User: The target is a pyridoxamine 5'-phosphate oxidase N-terminal domain-containing protein from Actinomycetes.

Target sequence: MTDDAVAAVIRASYVLLTTFKRDGSAVATPVWAVGDEAGLLIWTPRDTGKVKRIRRSGRVTVAPCTMRGRPTGAAVDAIAKILDTSGTLRVQEAMGRKYGWVGRTLLTLAVRRAGQDAVTGIRVDFVR

Starting minibinder: QEEIEYERAKLVSFLRSALPVLEEILKKNGTEELREVYDAIVEFLRDPDSFTVEFDPSDEDDIIEQIQQAKFNIEMAIIKFASQAAQ

Structure prediction before any mutation:
Amino acid sequence: MTDDAVAAVIRASYVLLTTFKRDGSAVATPVWAVGDEAGLLIWTPRDTGKVKRIRRSGRVTVAPCTMRGRPTGAAVDAIAKILDTSGTLRVQEAMGRKYGWVGRTLLTLAVRRAGQDAVTGIRVDFVR
Amino acid sequence: QEEIEYERAKLVSFLRSALPVLEEILKKNGTEELREVYDAIVEFLRDPDSFTVEFDPSDEDDIIEQIQQAKFNIEMAIIKFASQAAQ
């Protein structure tokens, strides 16, 4: 694992997040991500298999990818954590900073319509 | 199997309603990323039954998760592109 691989993941708009079932088999999904100084913030639907798998085990890999999920860089080992409501709101705010005032308004309206419980934030910290 | 077809149909319906919105955004202030997303949607809609993930999902629930995630990702993309066009 190199600093270049970590940096590429942090800069990516889409990340291929790989989580693992109880039997060890992998499930990879392309997700929206925004980097922060120490790691990666993900915003995703709450009622999905990836959230259940991360609650059981935080071990994941992440790679930069296209929107369709084709990897564009090396996968890196990481630890994922499902965030509570306040952490999820912080991720939403970070996403909104990326897209300006209009994007913040649209994200806020989308969450109000769907309900705060429809989405969750995930924090990803890299293994050193 | 019937749930996969149901979820695929929901994705197709959403994408068909989203295309005119994306086309309007492209006319005003398209980006390379928006063009790539738009082209991928058009390609998918030409043959939705050929939908494949670029990873190896192991069962029906994994395929359903991929479809749901794709819909979510495109919903977020529309928000991103609409906000970029407004600036």

All structures and binding outcomes here are computed predictions, not assay results.

The first step is Gln87→Asn, at the binder's C-terminus. What happens?

Reply: Gln87 has no lasting contact with the target. The mutant performs about as well in silico, so the starting design remains the template for the next mutation. Asn87 only grazes target Tyr99, probably too lightly to matter.

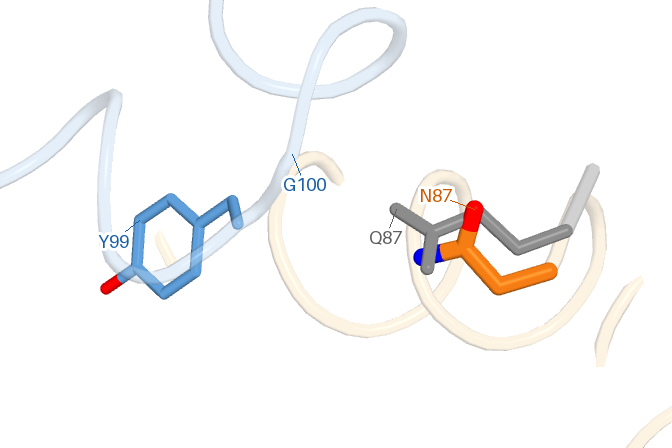
Gln87→Asn near target Tyr99 and Gly100, with the old side chain gray, the new one orange and target residues blue. These views use one predicted model apiece and draw its polar contacts as dashes; only those that persist from model to model count as bonds in the text.

User: What about Glu33→Arg/Glu65→Lys?

Reply: Glu33, in binder helix 2, hydrogen-bonds to target Tyr14. Glu65, in helix 3, lies against target Thr29, Thr48 and Gly49, hydrogen-bonds to the Lys50 backbone and forms salt bridges with Lys50 and Arg53. The pair underperforms the template badly in silico and is dropped. No reliable bound arrangement emerges. Lys65 plausibly repels the target's positive side chains, though neither mutation is tested alone.

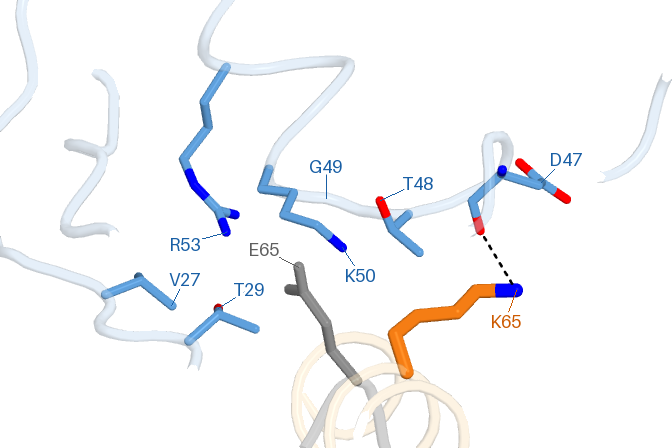
Glu65→Lys beside target Thr29, Thr48, Gly49, Lys50 and Arg53.

User: How does Phe72→Met fare?

Reply: Phe72, in helix 3, rests on target Trp43, Thr44, Pro45 and Val119. Methionine outperforms it in silico and enters the template. Met72 keeps the same neighbors, while binder Gln66 gains a hydrogen bond to target Thr29 and binder Ile74 loses touch with target Met67. A slimmer, flexible side chain may fit here more easily than a rigid ring.

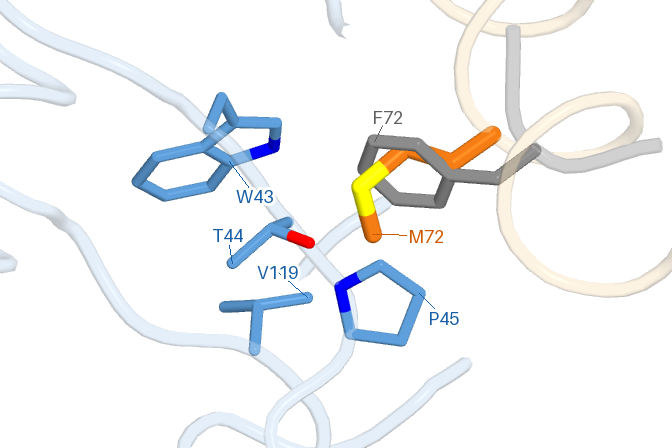
Phe72→Met with target Trp43, Thr44, Pro45 and Val119.

User: And Ala40→Val/Glu54→Asp?

Reply: Ala40, in helix 2, just reaches target Met67 and Arg68, and Glu54, in a loop, brushes target Arg68 and Arg70. In silico this pair outperforms the template by a wide margin, and both mutations are carried forward.

Val40 now nestles against target Met67 and Arg68. Asp54 lies against that arginine, forming a salt bridge and a backbone-to-backbone hydrogen bond. Binder Phe51 adds a backbone hydrogen bond to it, and binder Val53 settles onto target Pro30 and Arg68. Extra nonpolar bulk and a shorter acid may together seat this target loop better, but their shares cannot be separated.

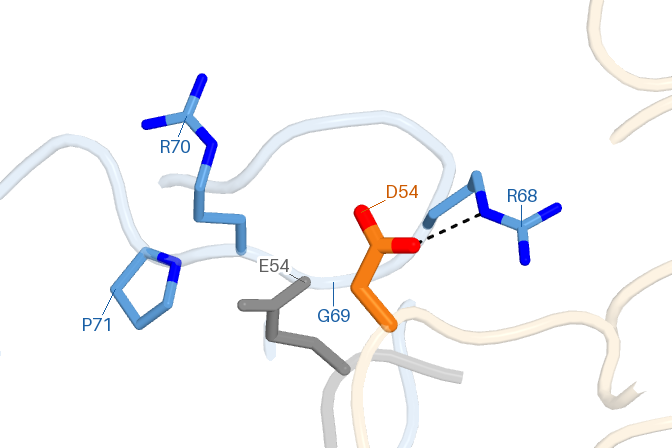
Glu54→Asp alongside target Arg68, Gly69, Arg70 and Pro71.

User: What does Met72→Asn do?

Reply: Met72 contacts target Trp43, Thr44, Pro45 and Val119. The asparagine version outperforms the template in silico and replaces it. Asn72 still touches target Pro45 and now hydrogen-bonds to the Trp43 backbone, a bond that binder Gln69 gives up. Binder Glu65 gains one to the backbone of target Gly49. The progression from phenylalanine through methionine to asparagine suggests that a compact fit, helped by a polar partner for the backbone, counts for more here than hydrophobic bulk.

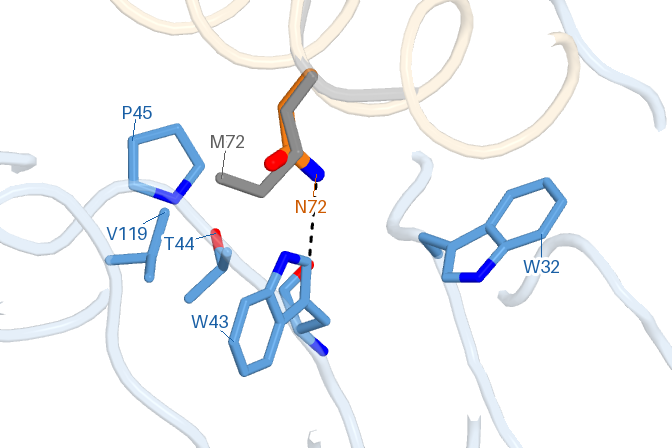
Met72→Asn among target Trp32, Trp43, Thr44, Pro45 and Val119.

User: What comes of Ala82→Ile/Ala86→Arg?

Reply: Both sit late in helix 3, where Ala82 skims target Val102 and Leu106, and Ala86 leans on that valine. The double mutant underperforms in silico and is set aside. Ile82 meets target Leu106 and Arg86 stays on target Val102, but binder Glu65 loses its bond to target Gly49. A charged side chain may suit this nonpolar patch poorly, although either mutation could be responsible.

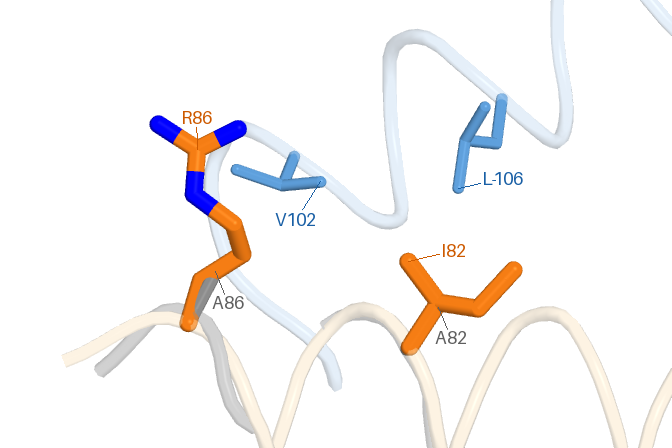
Ala82→Ile/Ala86→Arg opposite target Val102 and Leu106.

User: How about Thr52→Lys?

Reply: Thr52, in the binder loop before helix 3, has only a glancing contact with target Arg68. Lysine underperforms heavily in silico, so threonine stays. Lys52 finds no stable partner, and binder Phe51, Val53 and Asp54 lose their backbone hydrogen bonds to target Arg68. A positive charge near that arginine may displace the loop.

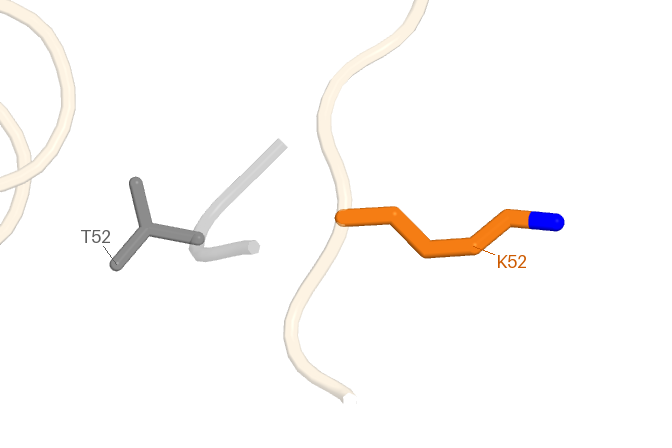
Thr52→Lys, with the old binder laid onto the new pose and no target residue near enough to draw.

User: What if the step is Gln69→Asp?

Reply: Gln69, in helix 3, sits against target Thr29 and Val31 and hydrogen-bonds to target Thr44 and Lys50. In silico the mutant greatly underperforms the template, which is retained. Asp69 hydrogen-bonds to target Thr29 and Thr44 and forms a salt bridge with Lys50, but no longer meets Val31. Binder Phe51 and Val53 also lose their bonds to target Arg68. The new charge pair apparently cannot replace glutamine's reach.

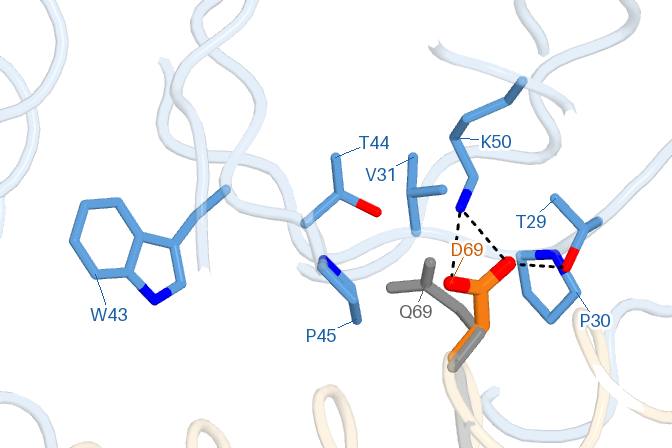
Gln69→Asp surrounded by target Thr29, Val31, Thr44 and Lys50.

User: And Ser83→Gly?

Reply: Ser83, in helix 3, hydrogen-bonds to the backbone of target Tyr99 and Gly103 and touches target Tyr99 and Val102. The result is roughly a tie in silico, and the template keeps serine. Gly83 makes only faint contact with those residues, which suggests that the hydroxyl's bonds add little overall.

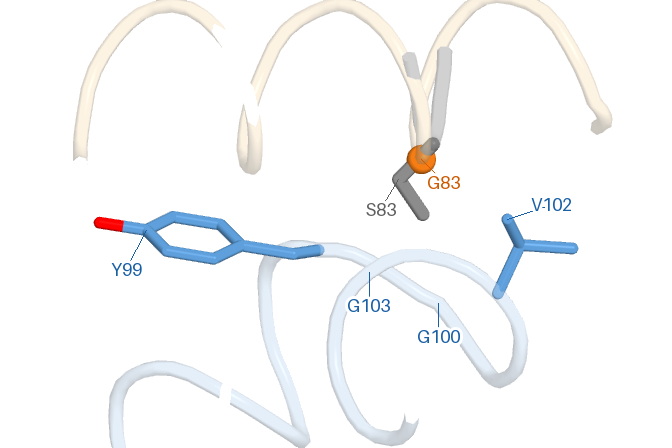
Ser83→Gly next to target Tyr99, Gly100, Val102 and Gly103.

User: What follows from Asp62→Leu?

Reply: Asp62, early in helix 3, grazes target Val27. Leucine underperforms in silico and is not adopted. It makes no firmer contact with that valine, while binder Phe51 and Val53 lose backbone bonds to target Arg68. The local contacts do not explain this distant change.

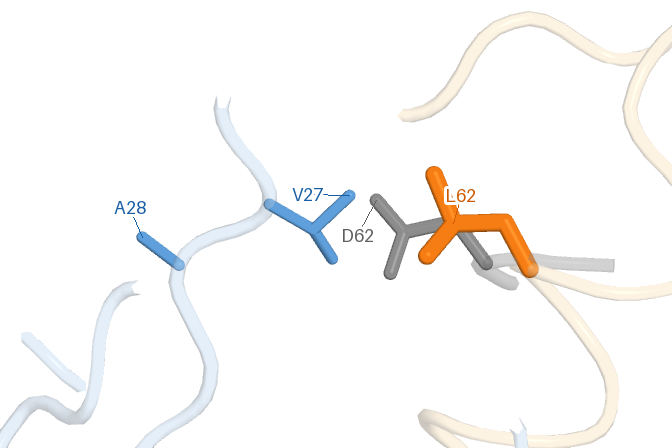
Asp62→Leu near target Val27 and Ala28.

User: How does Val53→Phe compare?

Reply: Val53, in the binder loop, fits against target Pro30 and Arg68, and its backbone hydrogen-bonds to the arginine. This mutation underperforms by a large margin in silico, leaving the template unchanged. Phe53 hardly engages target Arg68, which loses its bond to binder Phe51 and its salt bridge with binder Asp54. The ring is probably too large for the space valine fills.

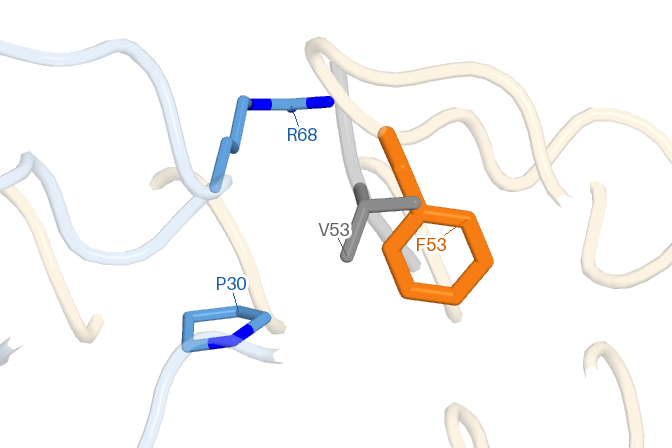
Val53→Phe with target Pro30 and Arg68.

User: And the combination Glu33→Lys/Val53→Phe?

Reply: In this template Glu33 only brushes target Ser13, while Val53 holds target Pro30 and Arg68. The combination strongly underperforms in silico and is discarded. Lys33 has no persistent contact. Phe53 does rest on target Arg68, but binder Val40 and Phe51 lose contacts with that residue. Since Val53→Phe is costly alone, it could account for this result.

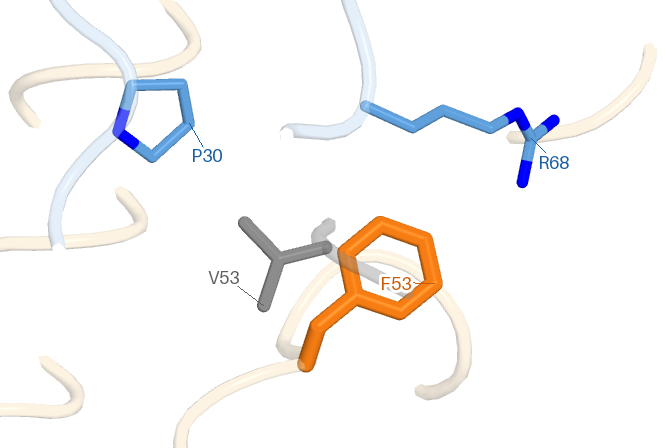
Val53→Phe in the double mutant, beside target Pro30 and Arg68.

User: What happens with Val37→Tyr?

Reply: Val37, in helix 2, presses on target Met67. Tyrosine underperforms sharply in silico, so valine remains. Tyr37 touches the same methionine and nothing shifts elsewhere, so the contacts leave the drop unexplained. Crowding by the larger ring is one possibility.

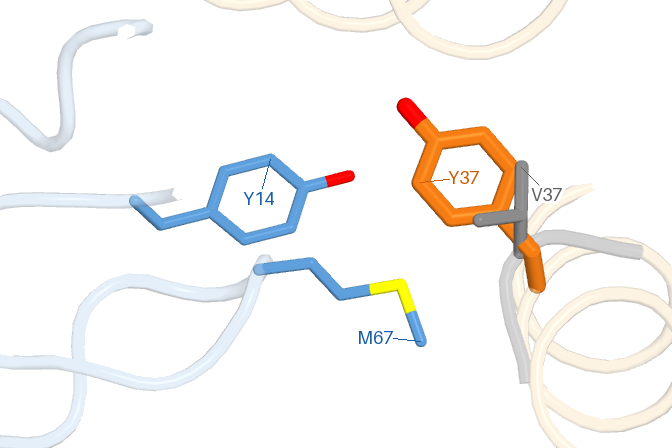
Val37→Tyr near target Tyr14 and Met67.

User: What about Gln69→Asp/Gln87→Asn?

Reply: Gln69 contacts target Thr29, Val31, Thr44 and Lys50, and in this template Gln87 hydrogen-bonds to the backbone of target Tyr99. Together the mutations underperform severely in silico, and neither is kept. Asp69 again pairs with target Lys50 but misses Val31, and binder Phe51 and Val53 again lose their bonds to target Arg68. Asn87 has no regular partner. Asp69 is the likelier cause, given its effect alone and the neutral result for Asn87 in the starting design.

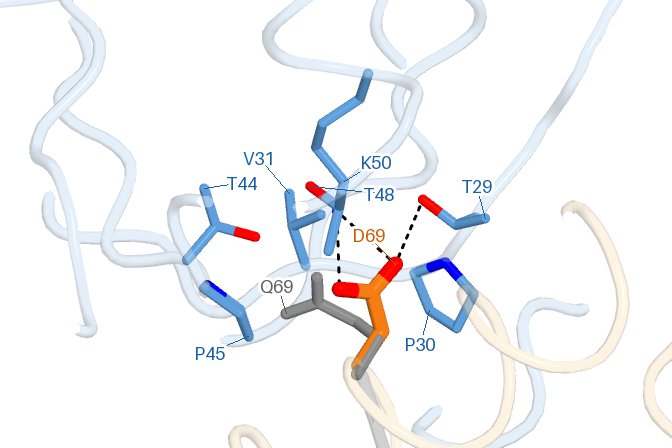
Gln69→Asp in the double mutant, with target Thr29, Val31, Thr44 and Lys50.

User: How does Ala77→Ile/Lys80→Ser turn out?

Reply: Both helix 3 residues lie on target Trp32, and Lys80 also touches target Tyr99 and hydrogen-bonds to target Ser13. In silico the pair underperforms drastically, and the template stands. The binder cannot be placed on the target with confidence. Isoleucine may crowd the tryptophan, or serine may be too short to cover the aromatic rings as lysine does.

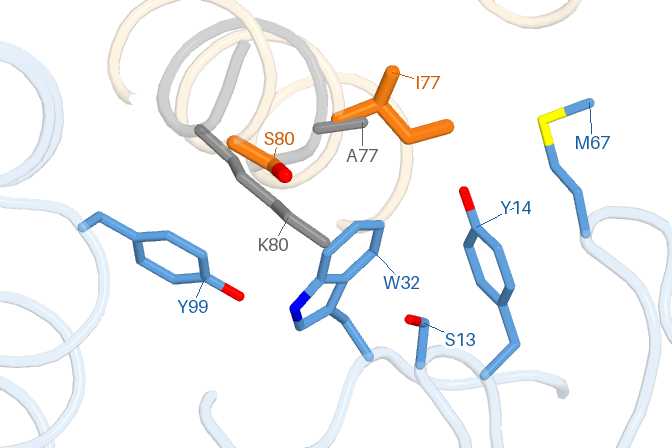
Ala77→Ile/Lys80→Ser with target Ser13, Tyr14, Trp32, Met67 and Tyr99.

User: And Phe55→Tyr/Ala77→Phe?

Reply: Phe55, in the binder loop, rests on target Ala28, and Ala77 on target Trp32. This step underperforms by a long way in silico and is not carried forward. Phe77 still meets the tryptophan, but Tyr55 comes away from the target, and binder Val40, Phe51 and Val53 lose contacts too. Added bulk at either site could be shifting the binder.

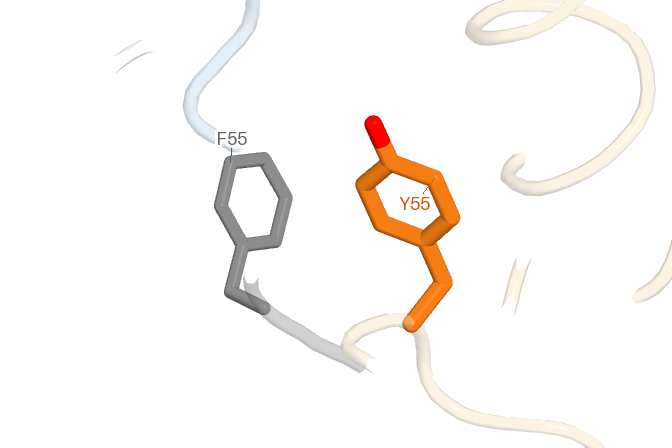
Phe55→Tyr, with the old binder overlaid on the new pose and no target residue close enough to show.

User: What does Glu75→Lys do?

Reply: Glu75, in helix 3, lightly touches target Ala110. The charge reversal comes out about level in silico, so the template is unchanged. Lys75 makes no sustained contact, suggesting that this position lies outside the working interface.

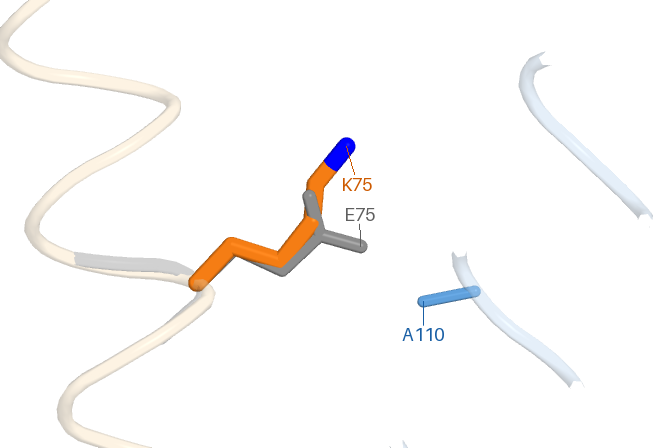
Glu75→Lys near target Ala110.

User: Which design is best overall, and what does this target want from a binder?

Reply: The best carries Ala40→Val/Glu54→Asp/Phe72→Asn. It far outperforms the starting design in silico, and its interface is predicted with confidence.

Final sequence: QEEIEYERAKLVSFLRSALPVLEEILKKNGTEELREVYDVIVEFLRDPDSFTVDFDPSDEDDIIEQIQQAKNNIEMAIIKFASQAAQ

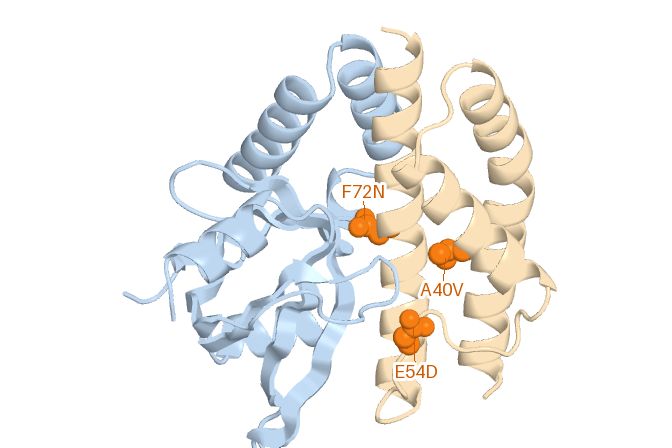
The final complex, with the target pale blue, the binder pale orange and side chains that differ from the start as orange spheres.

Along binder helix 3, the predictions favor a polar stretch: an acid at 65 facing target Lys50 and Arg53, glutamine's reach at 69, and a compact hydrogen-bonding residue at 72. Binder Gln66 and Asn73 bond to the target backbone, and binder Met76 and Ile79 cover a nonpolar surface including target Trp32 and Leu107, though these positions are never varied. Beside that tryptophan, the favored pairing is a small Ala77 with a long Lys80.

Around target Met67 and Arg68, the predictions favor modest nonpolar side chains, with valine at binder positions 37, 40 and 53, and a short acid at 54. The benefit of Val40 and Asp54 is seen only jointly. The binder loop's backbone bonds to target Arg68 appear worth preserving, since many underperforming variants lose them.

Binder positions 75, 83 and 87 tolerate the single mutations tried. Predicted binding suffers with aromatic rings at 37 or 53, lysine at 52, leucine at 62 or aspartate at 69. On the evidence of paired mutations alone, a positive charge at 65 and extra bulk at 77 are also best avoided.